Engineer: The site on our target, primosomal protein I from Actinomycetes, mixes acidic loops with hydrophobic side chains and exposed backbone. How does a nanobody satisfy both the polar and the oily parts?

The target sequence is: MARIRTIKPELLTSRNVSTYSDALFRTFVGLFCYVDDQGRGENDPELIKAEIAPRIKAKTPRVIAGHIAQLAAGDDPPLCRYEVADVPYFHLVNFVQGAKHQRINRPTKSKIPPCPIHEPDGLW

The starting nanobody is: DVQLVESGGGLVQPGGSLRLSCAASESLSSLGYMAWYRQGPGEQRELVAVIISATRTKYADSVKGRFTISRDNAKNMVYLLMSNLRPEDTAVYYCNRNSIKPWGQGTQVTVSS

Predicted starting complex, target first:
Amino acid sequence: MARIRTIKPELLTSRNVSTYSDALFRTFVGLFCYVDDQGRGENDPELIKAEIAPRIKAKTPRVIAGHIAQLAAGDDPPLCRYEVADVPYFHLVNFVQGAKHQRINRPTKSKIPPCPIHEPDGLW
Amino acid sequence: DVQLVESGGGLVQPGGSLRLSCAASESLSSLGYMAWYRQGPGEQRELVAVIISATRTKYADSVKGRFTISRDNAKNMVYLLMSNLRPEDTAVYYCNRNSIKPWGQGTQVTVSS
Repeated sequence: MARIRTIKPELLTSRNVSTYSDALFRTFVGLFCYVDDQGRGENDPELIKAEIAPRIKAKTPRVIAGHIAQLAAGDDPPLCRYEVADVPYFHLVNFVQGAKHQRINRPTKSKIPPCPIHEPDGLW
Repeated sequence: DVQLVESGGGLVQPGGSLRLSCAASESLSSLGYMAWYRQGPGEQRELVAVIISATRTKYADSVKGRFTISRDNAKNMVYLLMSNLRPEDTAVYYCNRNSIKPWGQGTQVTVSS
């Protein structure tokens, strides 16, 4: 279910985002509307394609999968992939907690399990 | 699929040290986070250490101060230096990205007096 999201100016000036191609950046911003209020989503490129870019022929599910891999790569990536019970997920790092100016009024409870690395239940 | 091969385990006495190695089939720079996990007899696999960036690492409380995770991008290797080993550190150790299949076979570490 697509959501209304805000874009903070610091996103546009960040070192990582400044290296993104326009096509990669388009996917990244689309993911803001795809993820739930905690920044989590199922890593399903077919579903993502349908929700963020249904009319962009060149942005195929395979291209989206490649963009997700790029966003998850490198030092301090803004996107973290994980699996729980063999289901692939991702979350946008610092979507809620690091975004003081991100306005998520009355957030809905997530139906997607938390990232073990960034949102641990006691081990971290 | 990214293939991960763990090595460096063995039998060691309490207080001893071991260095575990993890070879990845893809460039570490393309993989993002790397982590070590362990699974003791009859236990669930637990996260031990994470390397998020060259300057950011995290450790389970039970190993903090004794274990050090590091990576060598040029050699495409992730390491876990284990010091002052204890019997409760006995486990099969695995490297992985945030629990994404496939898992390697792991490497056995046995700490026995």

Analyst: Initially, the binder's CDR1 and CDR2 loops meet the target's G74 to P77 loop and the region around I117, while CDR3 lies along the target's R81 to E83 strand. Numbering is sequential along each chain, with no antibody scheme. All structures and binding outcomes here are predictions, unsupported by affinity measurements.

Engineer: With the starting design as the baseline, what does R97->K in CDR3 do?

Analyst: It is a predicted loss. The binder's R97 sits near the target's R81, positive beside positive. Lysine keeps that charge, and the complex can no longer be modelled reliably. The contacts don't explain why arginine does better.

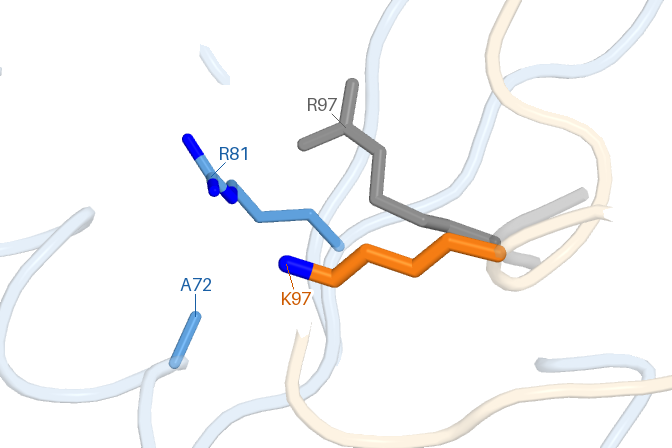
R97->K near target A72 and R81, with the old side chain gray, the new one orange and target residues blue. Only one of the repeated predictions is pictured each time, with dashes for its possible hydrogen bonds; only those that persist from model to model count as bonds in the text.

Engineer: And I100->M, also in CDR3?

Analyst: That is predicted to be neutral. Methionine rests against the target's R81, Y82 and E83 just as isoleucine does, so either hydrophobic shape seems to serve. The baseline keeps isoleucine.

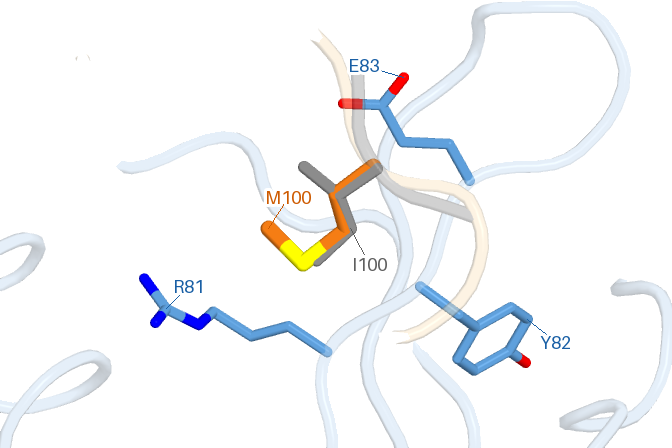
I100->M beside target R81, Y82 and E83.

Engineer: What about G32->E in CDR1?

Analyst: This candidate is far less likely to bind, by the model. Glycine only grazes the target's A72, A73 and G74, and with glutamate the binder's placement becomes uncertain. There may be little room for a side chain.

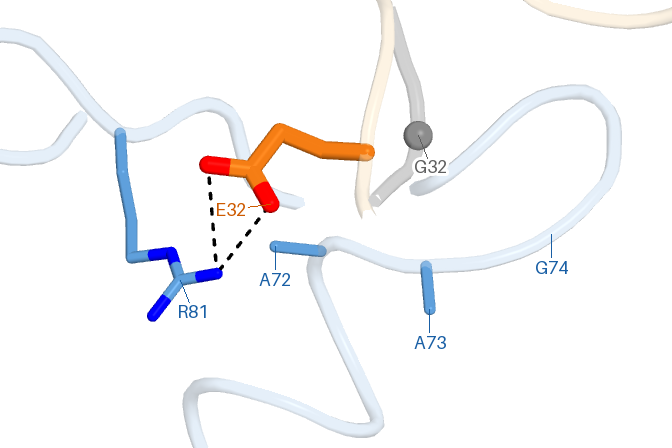
G32->E with target A72, A73, G74 and R81.

Engineer: Suppose the charge is positive, with G32->R?

Analyst: Another large predicted loss, again without a dependable binding geometry. Since both charges fare badly beside that loop, I suspect bulk or the loss of glycine's backbone freedom.

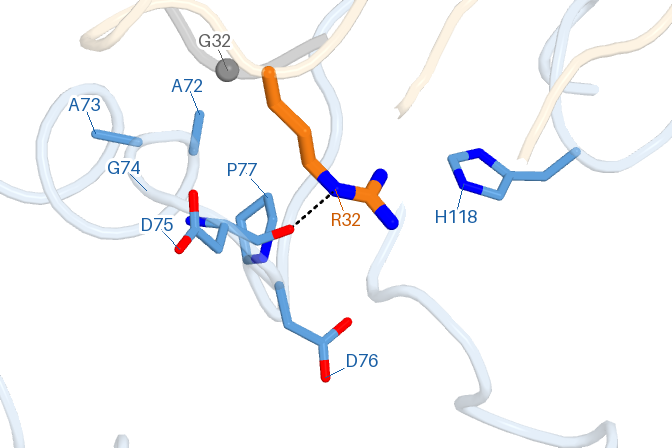
G32->R with the target's A72 to P77 stretch and H118.

Engineer: How does I100->N fare?

Analyst: It is predicted to be strongly deleterious. Isoleucine's contacts with the target's R81 to E83 give way to an uncertain arrangement. Because methionine is tolerated and polar asparagine is not, the position probably needs nonpolar surface against the tyrosine ring and neighbouring side-chain carbons.

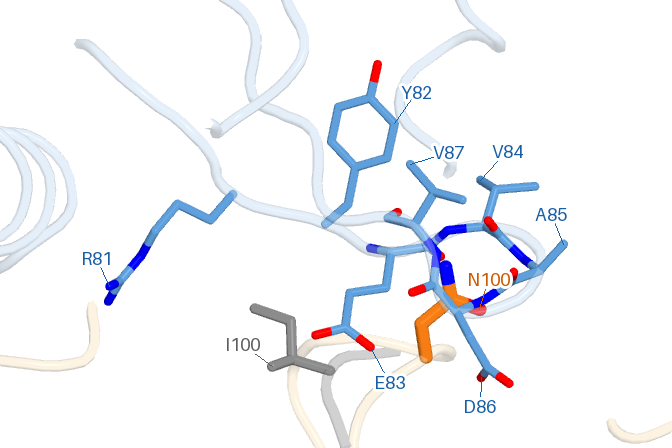
I100->N laid onto the earlier design's pose, beside target R81 to V87.

Engineer: What happens with Y59->F, at the edge of CDR2?

Analyst: No real change is predicted. Tyrosine merely brushes the target's W124, and phenylalanine makes no consistent contact. The hydroxyl appears dispensable, and the baseline stands.

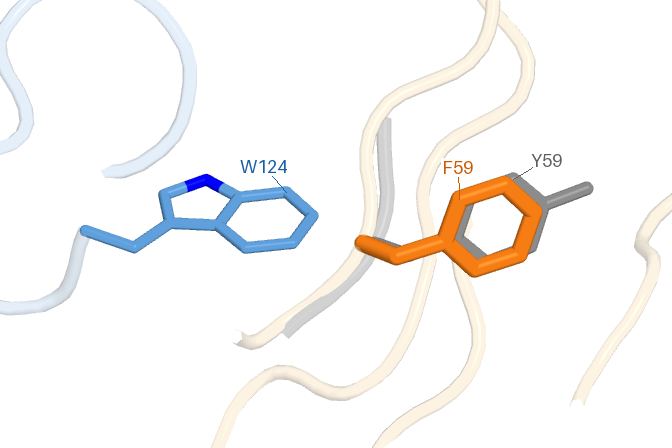
Y59->F near target W124.

Engineer: And Y59->N?

Analyst: That is a predicted gain. Asparagine still only brushes the target's W124, but elsewhere the binder's A54 backbone gains a hydrogen bond to the target's D75, and framework R71 forms a salt bridge with that aspartate. The benefit may be indirect, through how CDR2 settles. Y59->N joins the baseline.

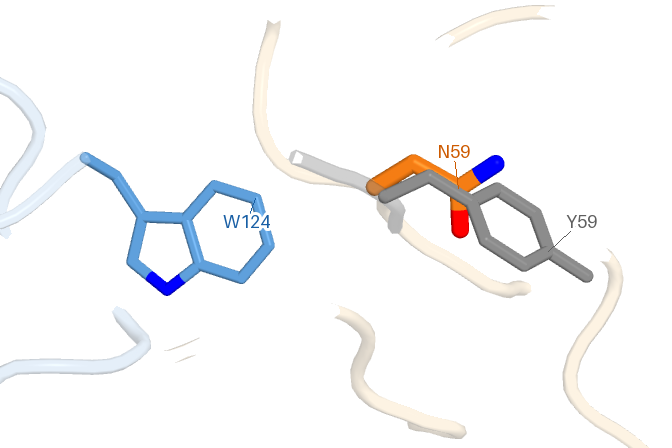
Y59->N near target W124.

Engineer: On that background, what does V50->P in CDR2 do?

Analyst: It makes the binder far more likely to bind, by the model. Valine contacts the target's I117 and W124, whereas proline keeps only I117. The binder's Y33 gives up its hydrogen bond to the target's H118, gains one to D76, and now presses against D76 and V93. The binder's L47 leaves W124, and its I52 loses a backbone hydrogen bond with the target's D76.

Proline restricts the backbone while staying nonpolar, which may favor this new seating of Y33. The baseline now carries Y59->N + V50->P.

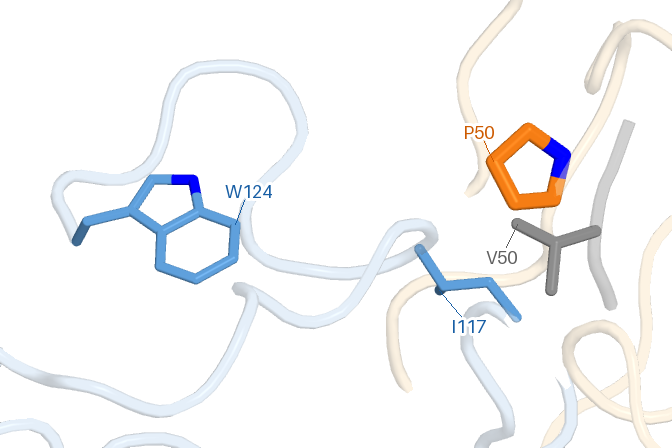
V50->P with target I117 and W124.

Engineer: What about G32->L?

Analyst: A large predicted loss. In this baseline, glycine lightly touches the target's A72 to G74 and P77, and leucine leaves the docking unresolved. An uncharged side chain fares badly too, which points toward crowding.

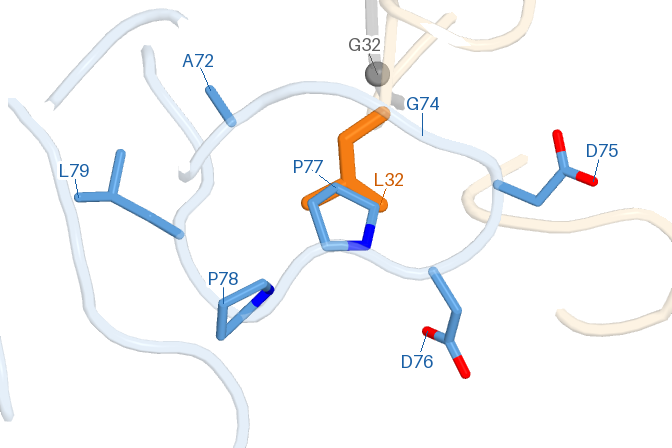
G32->L laid onto the earlier design's pose, near target A72 and G74 to L79.

Engineer: How about S99->Y in CDR3?

Analyst: The mutation is predicted to be neutral. Serine skims the target's E83, while tyrosine leans on P116, and the binder's N98 gains a backbone hydrogen bond with E83. These added contacts bring no clear advantage, so serine stays.

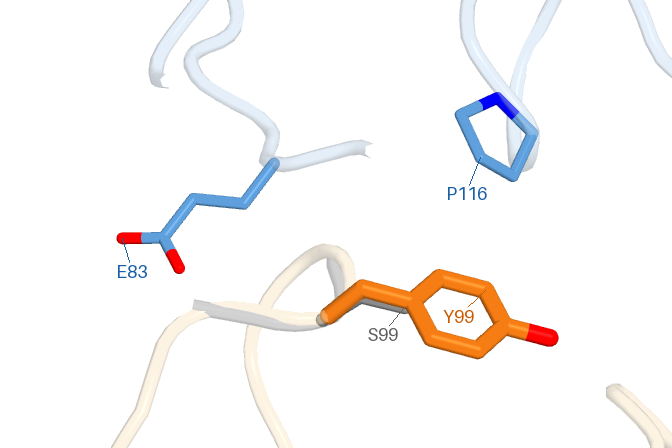
S99->Y with target E83 and P116.

Engineer: What does L31->R do in CDR1?

Analyst: It is predicted to be deleterious. Leucine grazes the target's A72, and arginine grazes A73 to D75 without forming a salt bridge. The binder's N98 picks up the target's C80, but its S29 loses a backbone hydrogen bond with G74 and its Y33 no longer rests on D76. Disturbing CDR1 plausibly outweighs any attraction to the acidic loop.

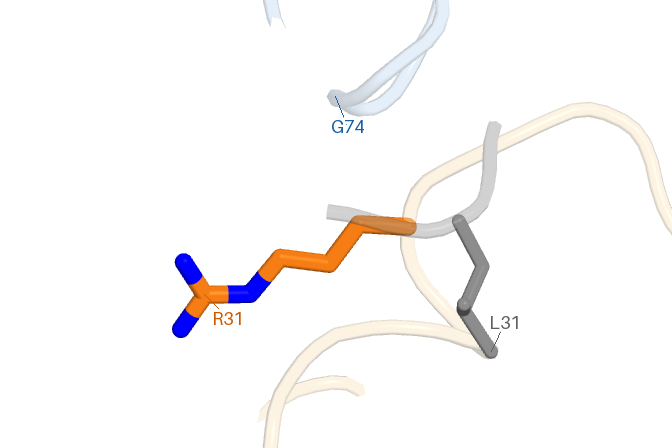
L31->R near target G74, with the old binder laid onto the new pose.

Engineer: And G32->F?

Analyst: Binding becomes much less likely, by the model. Where glycine fits close to the target's A72 to G74 and P77, phenylalanine yields no trustworthy placement. Its rigid ring probably needs more space than exists.

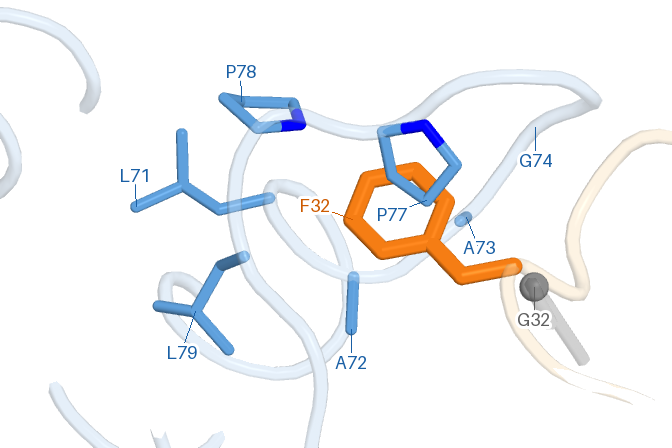
G32->F laid onto the earlier design's pose, near target L71 to G74 and P77 to L79.

Engineer: What about its neighbour, with Y33->S?

Analyst: That is a large predicted loss. Tyrosine contacts the target's D76, P77, C80, V93 and H118, hydrogen bonding to D76 and the P77 backbone. Serine only skims C80, I117 and H118. The binder's I52 and A54 gain contact with the target's I117 and D75 respectively, but the R71 salt bridge disappears. Serine keeps a hydroxyl, yet apparently lacks the reach and ring surface to fill this spot.

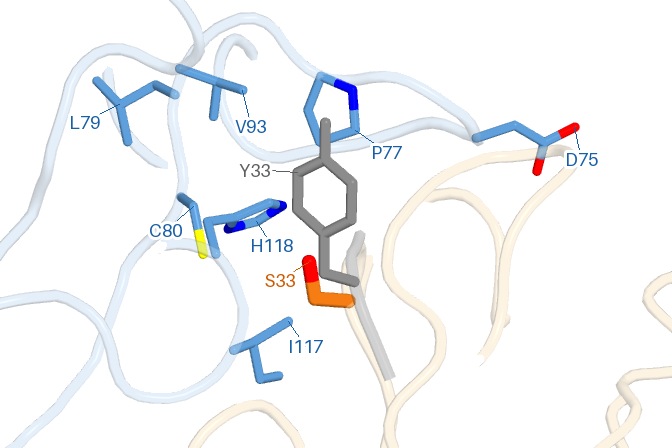
Y33->S among target D75, P77, L79, C80, V93, I117 and H118.

Engineer: How does A54->Q in CDR2 fare?

Analyst: It is predicted to be strongly deleterious. Alanine sits against the target's D76, and glutamine touches both D75 and D76. The contacts alone don't explain the loss, though a longer side chain may fit awkwardly against this loop.

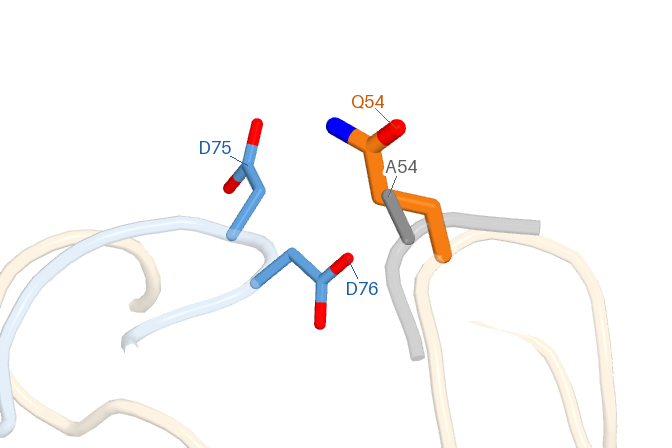
A54->Q beside target D75 and D76.

Engineer: And N98->L in CDR3?

Analyst: It is about as likely to bind as the baseline, by the model. Leucine keeps asparagine's contacts with the target's Y82 and I117 and adds a backbone hydrogen bond with E83. The binder's Y33 and I52 gain contact with I117, while Y33 stops resting on D76. The amide seems unnecessary, but the mutation is not carried forward.

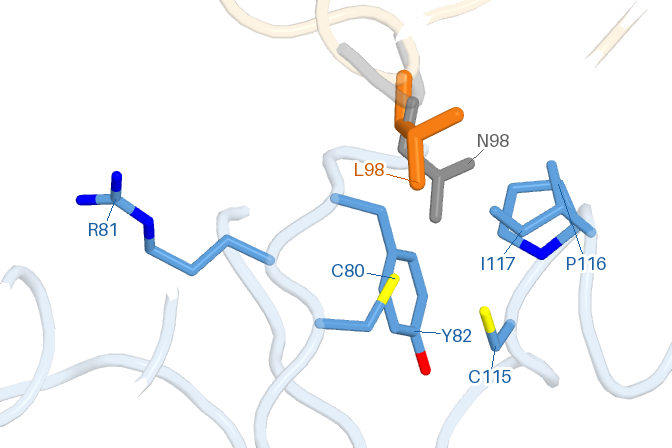
N98->L with target C80 to Y82 and C115 to I117.

Engineer: What happens with G32->A?

Analyst: A predicted loss, though milder than with the bigger side chains. Glycine's light contacts are replaced by a methyl group pressed against the target's P77. The binder's Y33 loses its packing against the target's D76, and its R71 loses the salt bridge with D75. Even a methyl seems enough to shift the fit.

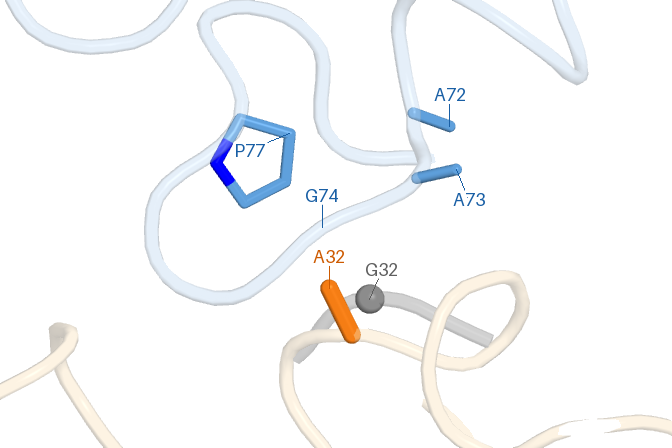
G32->A with target A72, A73, G74 and P77.

Engineer: What about S99->N?

Analyst: It is predicted to be neutral. Serine grazes the target's E83, and asparagine grazes E83 and P116. With tyrosine also tolerated, the position looks peripheral, and the baseline is unchanged.

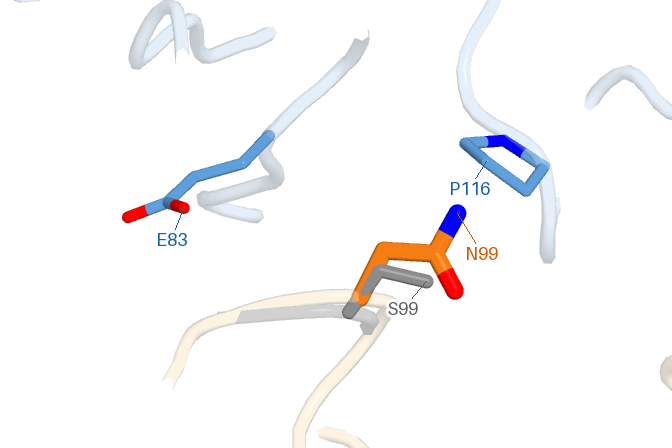
S99->N near target E83 and P116.

Engineer: And A54->S?

Analyst: Neither a gain nor a loss is predicted. Alanine's packing against the target's D76 becomes hydrogen bonding through serine's backbone and side chain. Meanwhile the binder's Y33 loses both its hydrogen bond and its packing with D76. Serine is small enough to fit, but seems only to exchange one partner of that aspartate for another. Alanine stays.

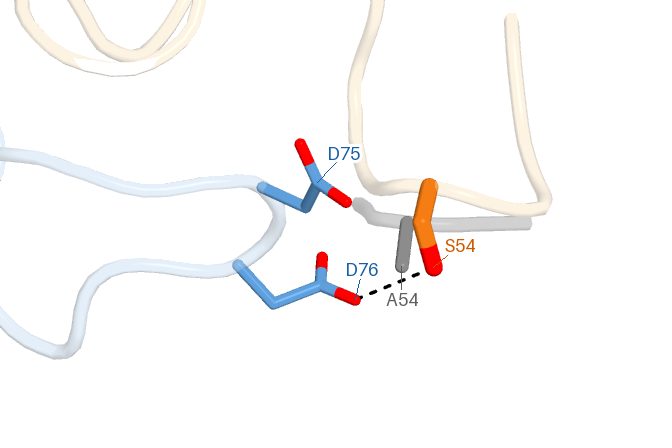
A54->S beside target D75 and D76.

Engineer: Which design comes out best overall?

Analyst: The one carrying Y59->N + V50->P. It is far more likely to bind than the starting nanobody, by the model, although confidence in its interface is only moderate.

Its sequence is: DVQLVESGGGLVQPGGSLRLSCAASESLSSLGYMAWYRQGPGEQRELVAPIISATRTKNADSVKGRFTISRDNAKNMVYLLMSNLRPEDTAVYYCNRNSIKPWGQGTQVTVSS

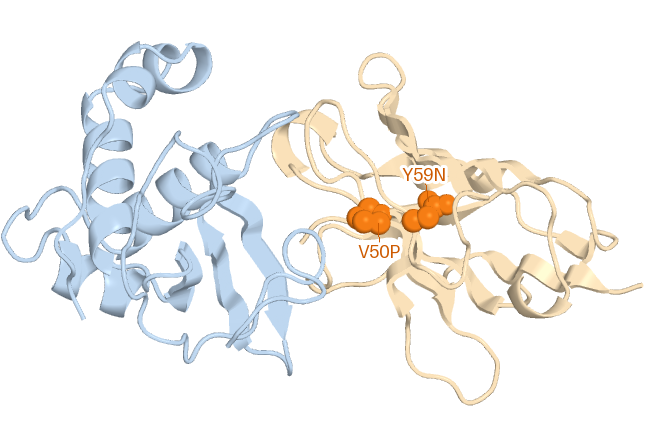
The whole final complex, with the target pale blue, the binder pale orange and the side chains changed by Y59->N + V50->P as orange spheres.

Engineer: So what does this target want from a binder?

Analyst: The predictions favor a close fit to its A72 to P77 loop. On the binder, that means glycine at 32, a small residue at 54, and tyrosine at 33 to combine broad packing with hydrogen bonds. Binder R71 and N73 supply polar partners for the target's D75, and binder S29 pairs with the G74 backbone, though those positions are not tested by mutation.

The target's I117 is met by the binder's nonpolar A35, L47 and P50. Proline at 50 and asparagine at 59 are favored, apparently for how they seat other residues. Along the target's strand, the predictions favor isoleucine or methionine at binder position 100 and arginine over lysine at 97, with binder K101 pairing with the target's D86. Positions 98 and 99 tolerate the changes tried.

They disfavor any tested side chain at 32, arginine at 31, shrinking Y33 to serine, glutamine at 54 and asparagine at 100. Extra contacts alone do not predict a better binder here.